Side-chain choices in a minibinder for a MerR family transcriptional regulator

How should a binder cover a patch of nonpolar side chains that is interspersed with charged ones, most of them acidic? That is the problem posed by this largely helical site on a bacterial MerR family transcriptional regulator. The binder has 82 residues and faces the site with its first and third helices.

Target sequence: MTTEEKTLDRLQYLETLYRRGYRSDVVDRSLDKIIAMERAAAQHELADLQERLRTFEARYQISSKDFHQRFRAGELGDSADFLEWSVFYEMWESVQERLEILESESTQ

Starting binder sequence: SEEAKRRLRELQAIFRQKIFEAMSKPGVEIPEEDFDELVEVILEIISLVDPGEQERMLEAVEEVGEFIPQAYEVLEIVKARM

A model of the two together, with the target as the first chain:
């Protein structure tokens, strides 16, 4: 059993207990802290990636979204700059998705 | 040539996909198969481009290392095999 499978099992144990009415201040506070730490890390990564994307946007005078759409459509060349830009944009998308999941719990 | 350009685009797409997957799993080591594939993909990209583009590719991998530390290990292996 992998570490990831063990973690999923443990989360499921806690879910089952809470659905049965179990309550623990330690669990509540620990989960709040874990989610807050994951959110802060994702926010930091996102800010760093956004700064990298702004550098390319300033250089080429087009938004990263428009660049990525045109690059994926094969409308642009294959320069190292465009590869790097597309890599950072996809990294940004990955972190954005993770942050949205983490923030959905905090806004409810 | 058109074949070389097509292969380069294929390799670049593989590189982007592996980096996307690594970013979706923070703190998890890149699987050995994916790590080895990244090394081979980068070496093949380098074989298809001129020296100026080679240097830029190595810089891009180094900059990815700021987000995915194992990219520094990939970079060291690539440099040793160039």
């Amino acid at each position: 059993m992998t570490t990831e499978e063990k973690t999923l099992d443990r989360l499921q144990y806690l879910e089952t207990l809470y659905r049965r009415g179990y309550r623990s201040d330690v669990v509540d506070r620990s989960l709040d802290k874990i989610i807050a730490m994951e959110r802060a890390a994702a926010q930091h990564e996102l800010a760093d990636l956004q700064e990298r994307l702004r550098t390319f946007e300033a250089r080429y005078q087009i938004s990263s979204k428009d660049f990525h759409q045109r690059f994926r459509a094969g409308e642009l060349g294959d320069s190292a700059d465009f590869l790097e830009w597309s890599v950072f944009y996809e990294m940004w998308e990955s972190v954005q998705e993770r942050l949205e999941i983490l923030e959905s719990e905090s806004t409810q | 040539s058109e074949e070389a350009k097509r292969r380069l685009r294929e390799l670049q797409a593989i590189f982007r996909q592996k980096i996307f997957e690594a970013m979706s799993k923070p703190g998890v080591e890149i699987p050995e198969e994916d790590f080895d594939e990244l090394v081979e993909v980068i070496l093949e990209i380098i074989s298809l481009v001129d020296p100026g583009e080679q240097e830029r590719m190595l810089e891009a991998v180094e900059e990815v290392g700021e987000f995915i530390p194992q990219a520094y290990e990939v970079l060291e292996i690539v440099k040793a095999r160039m």

All structures and outcomes here are computed, and none has been checked by experiment. Each mutant is a binder variant made from, and compared with, the working design, meaning the best so far.

1. Binder A60, in helix 3, rests against target E84. What does A60R do?

Result: Predicted binding is greatly reduced, and the mutant cannot be placed reliably on the target. Although arginine complements glutamate in charge, there is probably too little room for it here.

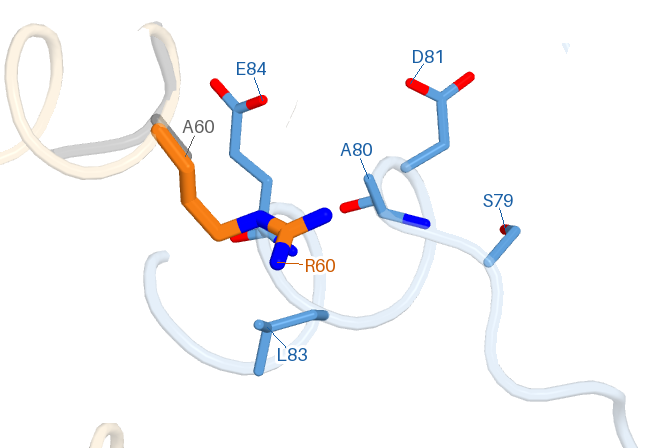
A60R overlaid on the earlier design's pose near target A80 and E84, with the old side chain gray, the new one orange and target residues blue. In every panel, a dashed line is a polar contact in that particular model; only those that persist from model to model count as bonds in the text.

2. In helix 1, binder L8 touches D78 in a target loop. How does L8I compare?

Result: Predicted binding is essentially unchanged. Isoleucine keeps the contact, and binder Q12 gains a hydrogen bond to the backbone of the same aspartate. Either branching pattern seems to fit.

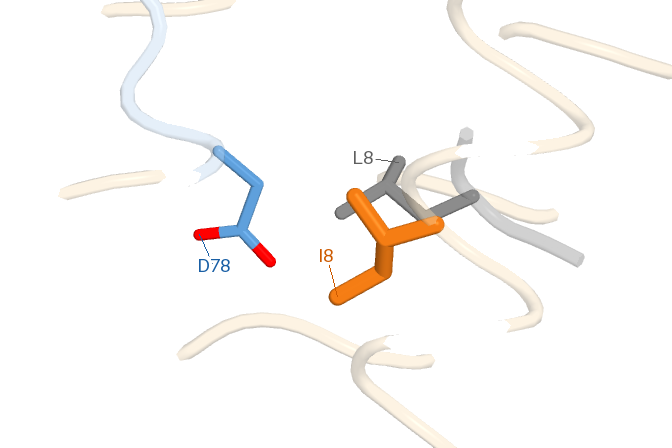
L8I beside target D78.

3. Binder E53, in helix 3, hydrogen-bonds to the backbone of target A80. What follows from E53Y?

Result: Predicted affinity stays about level. Tyrosine gives up the hydrogen bond and lies against target S79 and A80, so the new surface contact may offset the loss.

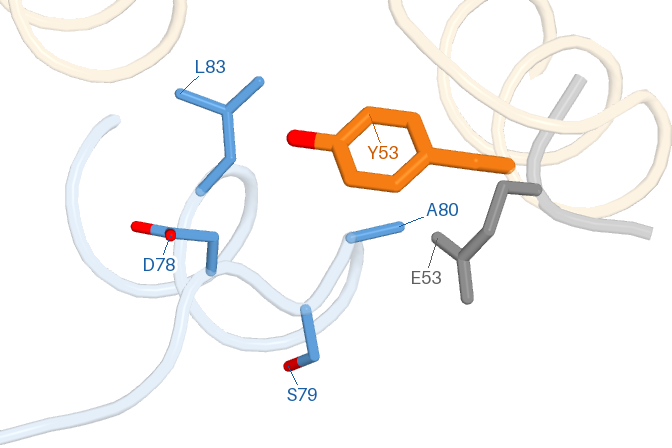
E53Y with target S79 and A80.

4. Binder Q12, in helix 1, contacts target L83. How does Q12K fare?

Result: The modelled interface deteriorates. Lysine still meets target L83 and adds a hydrogen bond to the backbone of target D78. However, binder R16 loses packing with target S86 and E90, and binder I19 with target M91. These losses along helix 1 may outweigh the local gain.

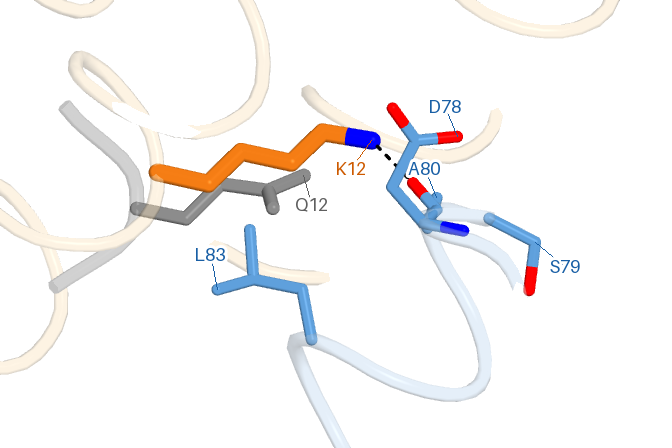
Q12K near target D78 and L83.

5. Binder E63, in helix 3, forms a salt bridge with target R52, touches target F88 and lies near target E84. What is the effect of E63N?

Result: Predicted binding is improved, and this mutant becomes the working design. Asparagine contacts all three target residues and hydrogen-bonds to E84. Replacing repulsion between two carboxylates with a bond from a neutral amide appears to be worth more than the salt bridge.

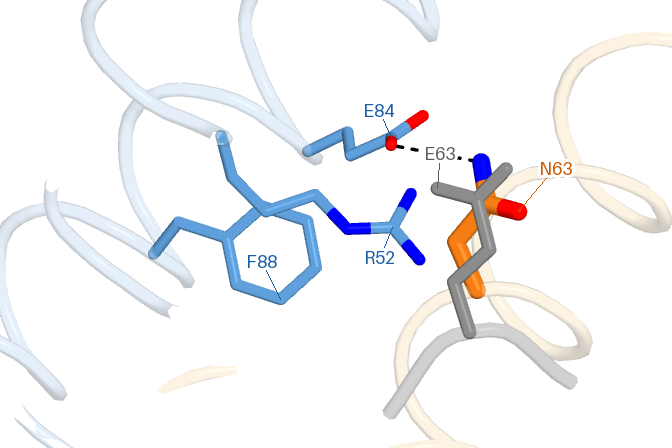
E63N among target R52, E84 and F88.

6. The ring of binder F67, in helix 3, sits among target D48, L49, R52, F88 and M91. What happens with F67Y?

Result: The modelled interface is about as good as before. Tyrosine hydrogen-bonds to target R52 and touches target E45 in place of D48. The nonpolar contacts persist, and they probably matter more than the added hydroxyl.

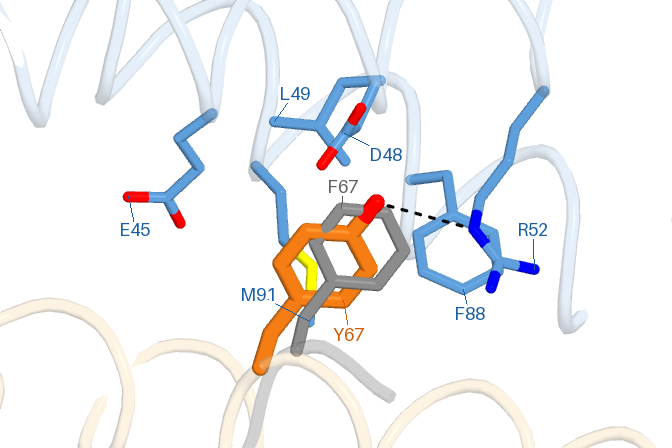
F67Y surrounded by target E45, D48, L49, R52, F88 and M91.

7. Binder N63 now hydrogen-bonds to target E84 and contacts target R52 and F88. How does N63Y compare?

Result: Predicted affinity decreases sharply, and no dependable bound arrangement emerges. There are no new contacts to interpret, but a bulky ring plausibly crowds a space that suits a small amide.

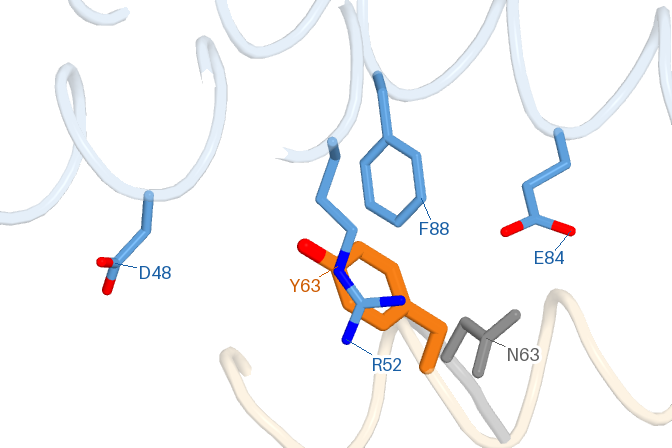
N63Y overlaid on the earlier design's pose near target R52, E84 and F88.

8. In the working design, R16 of binder helix 1 lies along target F71, L83 and V87. What does R16Y do?

Result: The mutation is predicted to diminish binding greatly. Tyrosine hydrogen-bonds to target H68 and E90 and touches target F71, R72 and S86, but it leaves target L83 and V87. Binder F15 also loses target V87. The new polar bonds apparently cannot make up for the disturbed nonpolar packing.

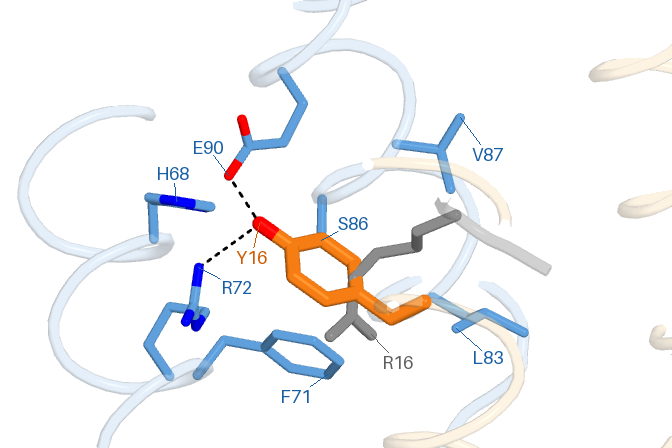
R16Y with target H68, F71, L83, V87 and E90.

9. Binder I19, in helix 1, meets target V87. What comes of I19L?

Result: Predicted binding is much the same. Leucine makes the same contact, as is reasonable for a nonpolar side chain of equal size.

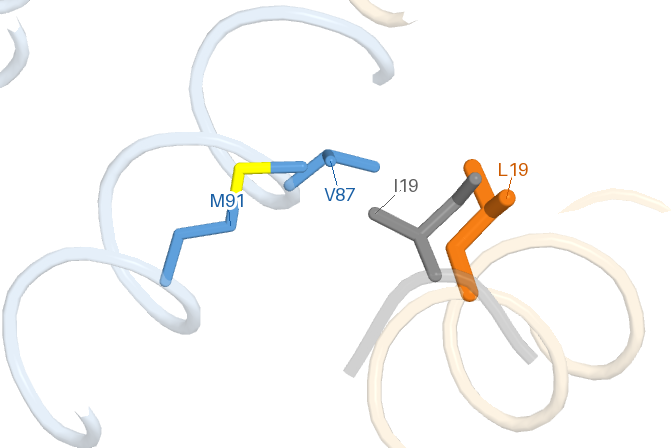
I19L near target V87 and M91.

10. Binder R56, in helix 3, forms salt bridges with target D81 and E84 and lies close to the positive charge of target R59. How does R56A fare?

Result: Predicted affinity hardly moves. Alanine only grazes target A80, while binder M57 and A60 gain contact with that residue. This packing and the relief of repulsion may balance the lost salt bridges.

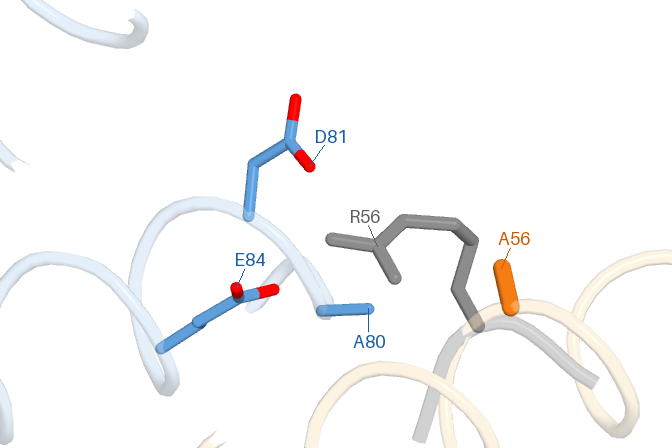
R56A with target A80, D81 and E84.

11. Binder R16 still contacts target F71, L83 and V87. What is the effect of R16W?

Result: The modelled interface deteriorates severely. Tryptophan retains target L83 and V87 but loses F71, and binder L8 and Q12 lose their contacts around target D78 and L83. Taken with R16Y, this suggests that a rigid ring cannot follow the surface as flexible arginine does.

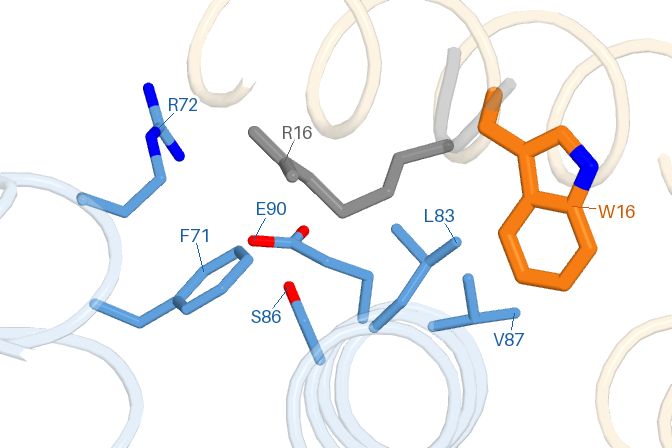
R16W near target F71, L83 and V87.

12. Binder R56 remains paired with target D81 and E84. What happens with R56Y?

Result: Predicted binding is effectively unchanged. Tyrosine forms no salt bridges, avoids the repulsion from target R59 and just brushes target A80. As with alanine, the inference is that arginine brings little net benefit here.

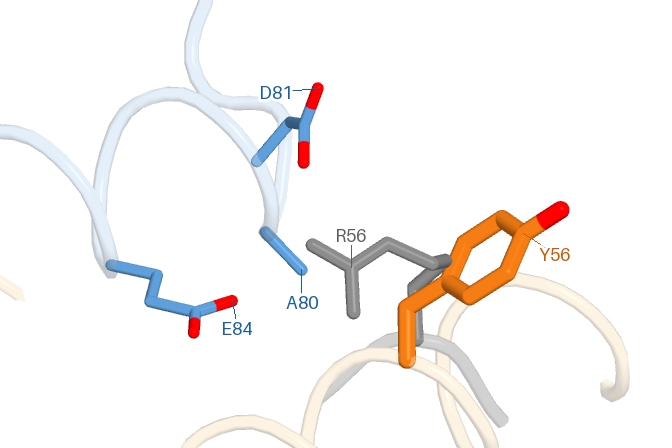
R56Y beside target A80, D81 and E84.

13. Binder E66, in helix 3, makes a salt bridge with target R52. What follows from E66M?

Result: Predicted affinity increases, making E63N/E66M the working design. Methionine has only a glancing contact with target R52, which does not explain the gain. Binder R56, M57 and A60 now all meet target A80, so helix 3 may sit more favorably, although some other contacts are lost.

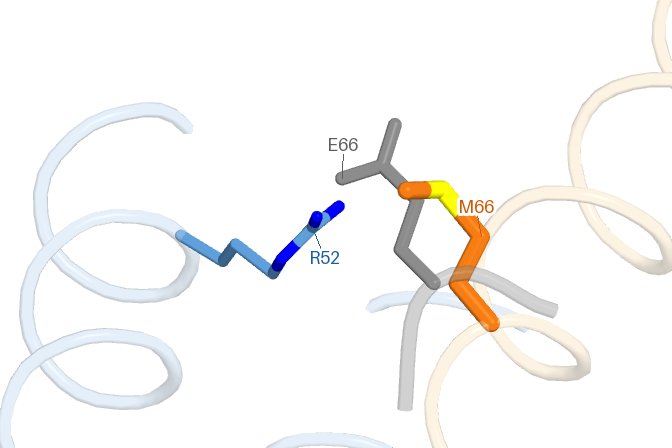
E66M next to target R52.

14. Binder I68, in the loop after helix 3, lightly brushes target M91. How does I68M compare?

Result: The modelled interface neither improves nor deteriorates appreciably. Methionine finds no consistent partner on the target, suggesting that the original contact contributes little.

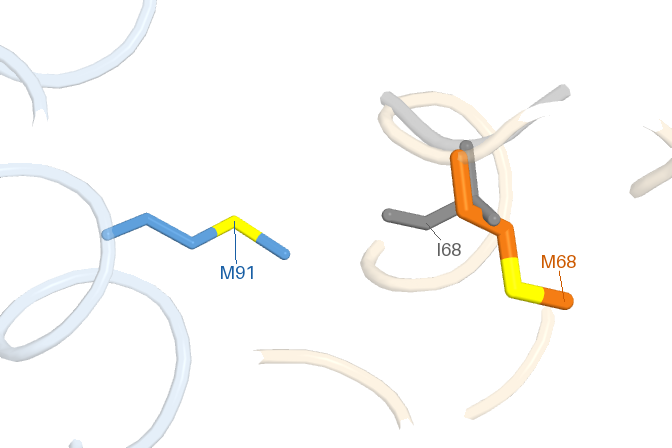
I68M near target M91.

15. Binder K5, early in helix 1, is only just within reach of target D78. What does K5L do?

Result: Predicted binding is about the same. Leucine makes no lasting target contact, while binder R9 comes to touch target D78. Position 5 is probably too peripheral for its charge to count.

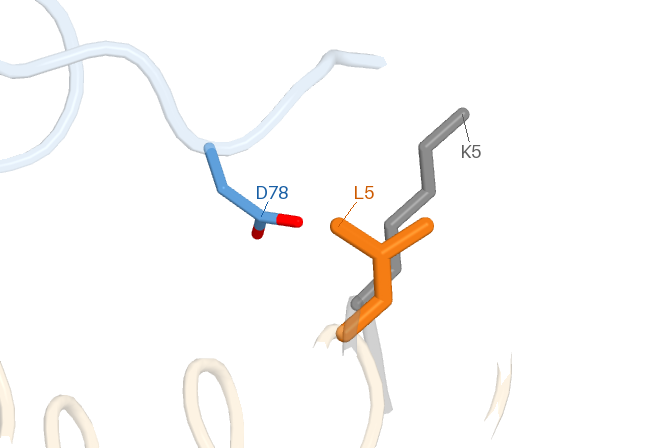
K5L with target D78.

16. In the E63N/E66M working design, binder I19 makes only faint contact with target V87 and M91. How does I19L fare in this setting?

Result: Predicted affinity again holds steady. Leucine settles against target M91, and binder R16 gains polar bonds to target S86 and E90. Binder F15 and R16 lose target L83, however, and binder Q12 loses its hydrogen bond, so the changes may cancel.

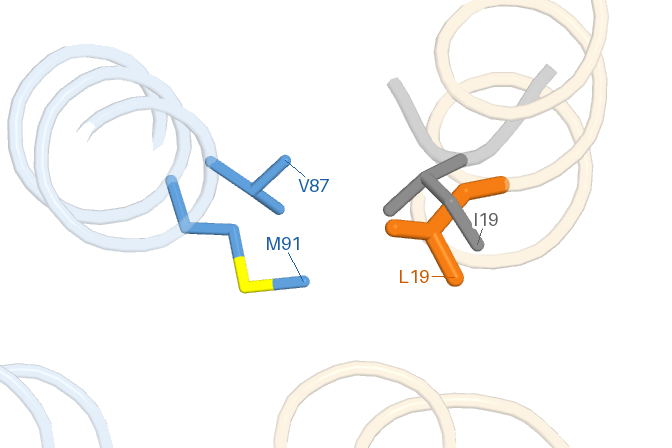
I19L in the E63N/E66M binder, beside target V87 and M91.

17. Binder M23, late in helix 1, lies against target E45 and M91. What comes of M23H?

Result: This mutation is predicted to boost binding, and it joins the working design. Histidine keeps both contacts and adds a hydrogen bond to target E45. A ring that can both pack and donate a hydrogen bond likely suits this border between acidic and nonpolar surface.

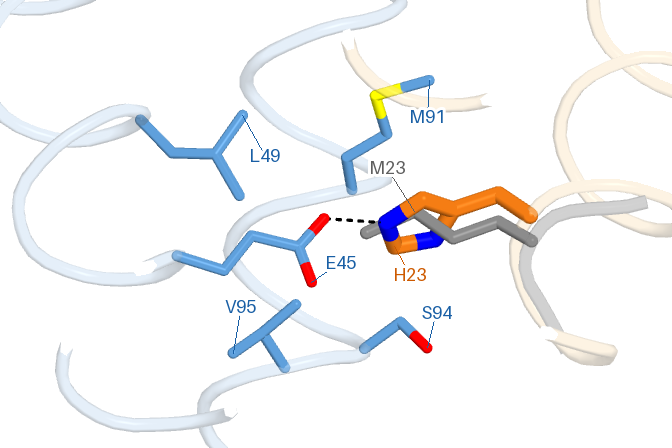
M23H with target E45 and M91.

18. Binder F67 now touches target E45, D48, L49, R52, F88 and M91. What is the effect of F67R?

Result: Predicted binding is roughly unchanged, so phenylalanine stays. Arginine keeps contact with target F88 and M91 and forms a salt bridge with target D48. That gain may be offset by reduced packing and the nearby positive charge of target R52.

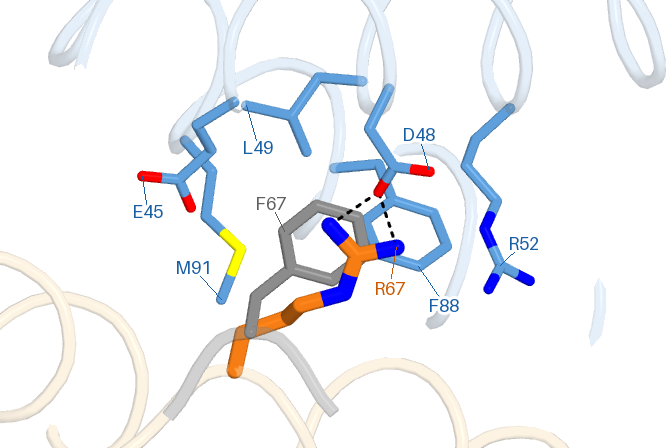
F67R among target D48, R52, F88 and M91.

The best design overall is M23H/E63N/E66M. Its predicted binding is greatly improved over the start, and its interface is modelled with confidence.

Final binder sequence: SEEAKRRLRELQAIFRQKIFEAHSKPGVEIPEEDFDELVEVILEIISLVDPGEQERMLEAVENVGMFIPQAYEVLEIVKARM

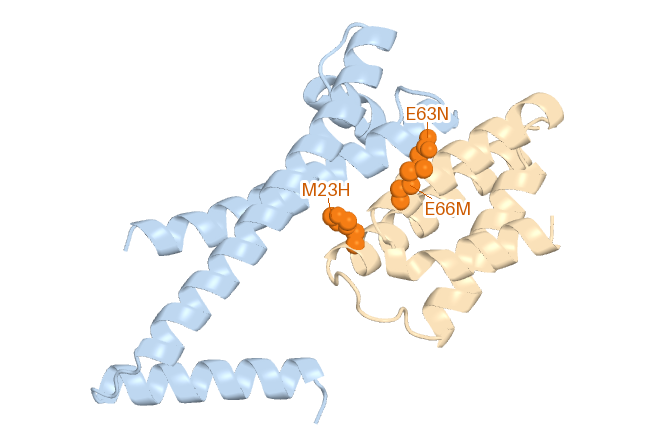
The final complex, with the target pale blue, the binder pale orange and the side chains of M23H/E63N/E66M as orange spheres.

What does this target want from a binder? The predictions favor two helices that cover its nonpolar residues and offer hydrogen bonds to the neighboring acids. In binder helix 1, Q12, F15 and R16 together cover target D78, F71, L83 and V87, while H23 spans target E45 and M91. In helix 3, binder A60 and N63 meet target E84, V64 reaches target V87 and F88, and F67 lies among target L49, F88 and M91.

The preferred binder side chains are glutamine over lysine at 12, flexible arginine at 16, histidine at 23, small alanine at 60, a compact neutral amide at 63, and methionine over glutamate at 66. Position 67 accepts phenylalanine, tyrosine or arginine, all large enough to reach target F88 and M91. Binder positions 5, 8, 19, 53, 56 and 68 tolerate the substitutions tried.

The predictions argue most strongly against aromatic rings at binder position 16, arginine at 60 and tyrosine at 63. They also give little reason to pursue salt bridges for their own sake: those at 56 are dispensable, and predicted affinity increases when asparagine at 63 and methionine at 66 replace glutamates paired with target R52.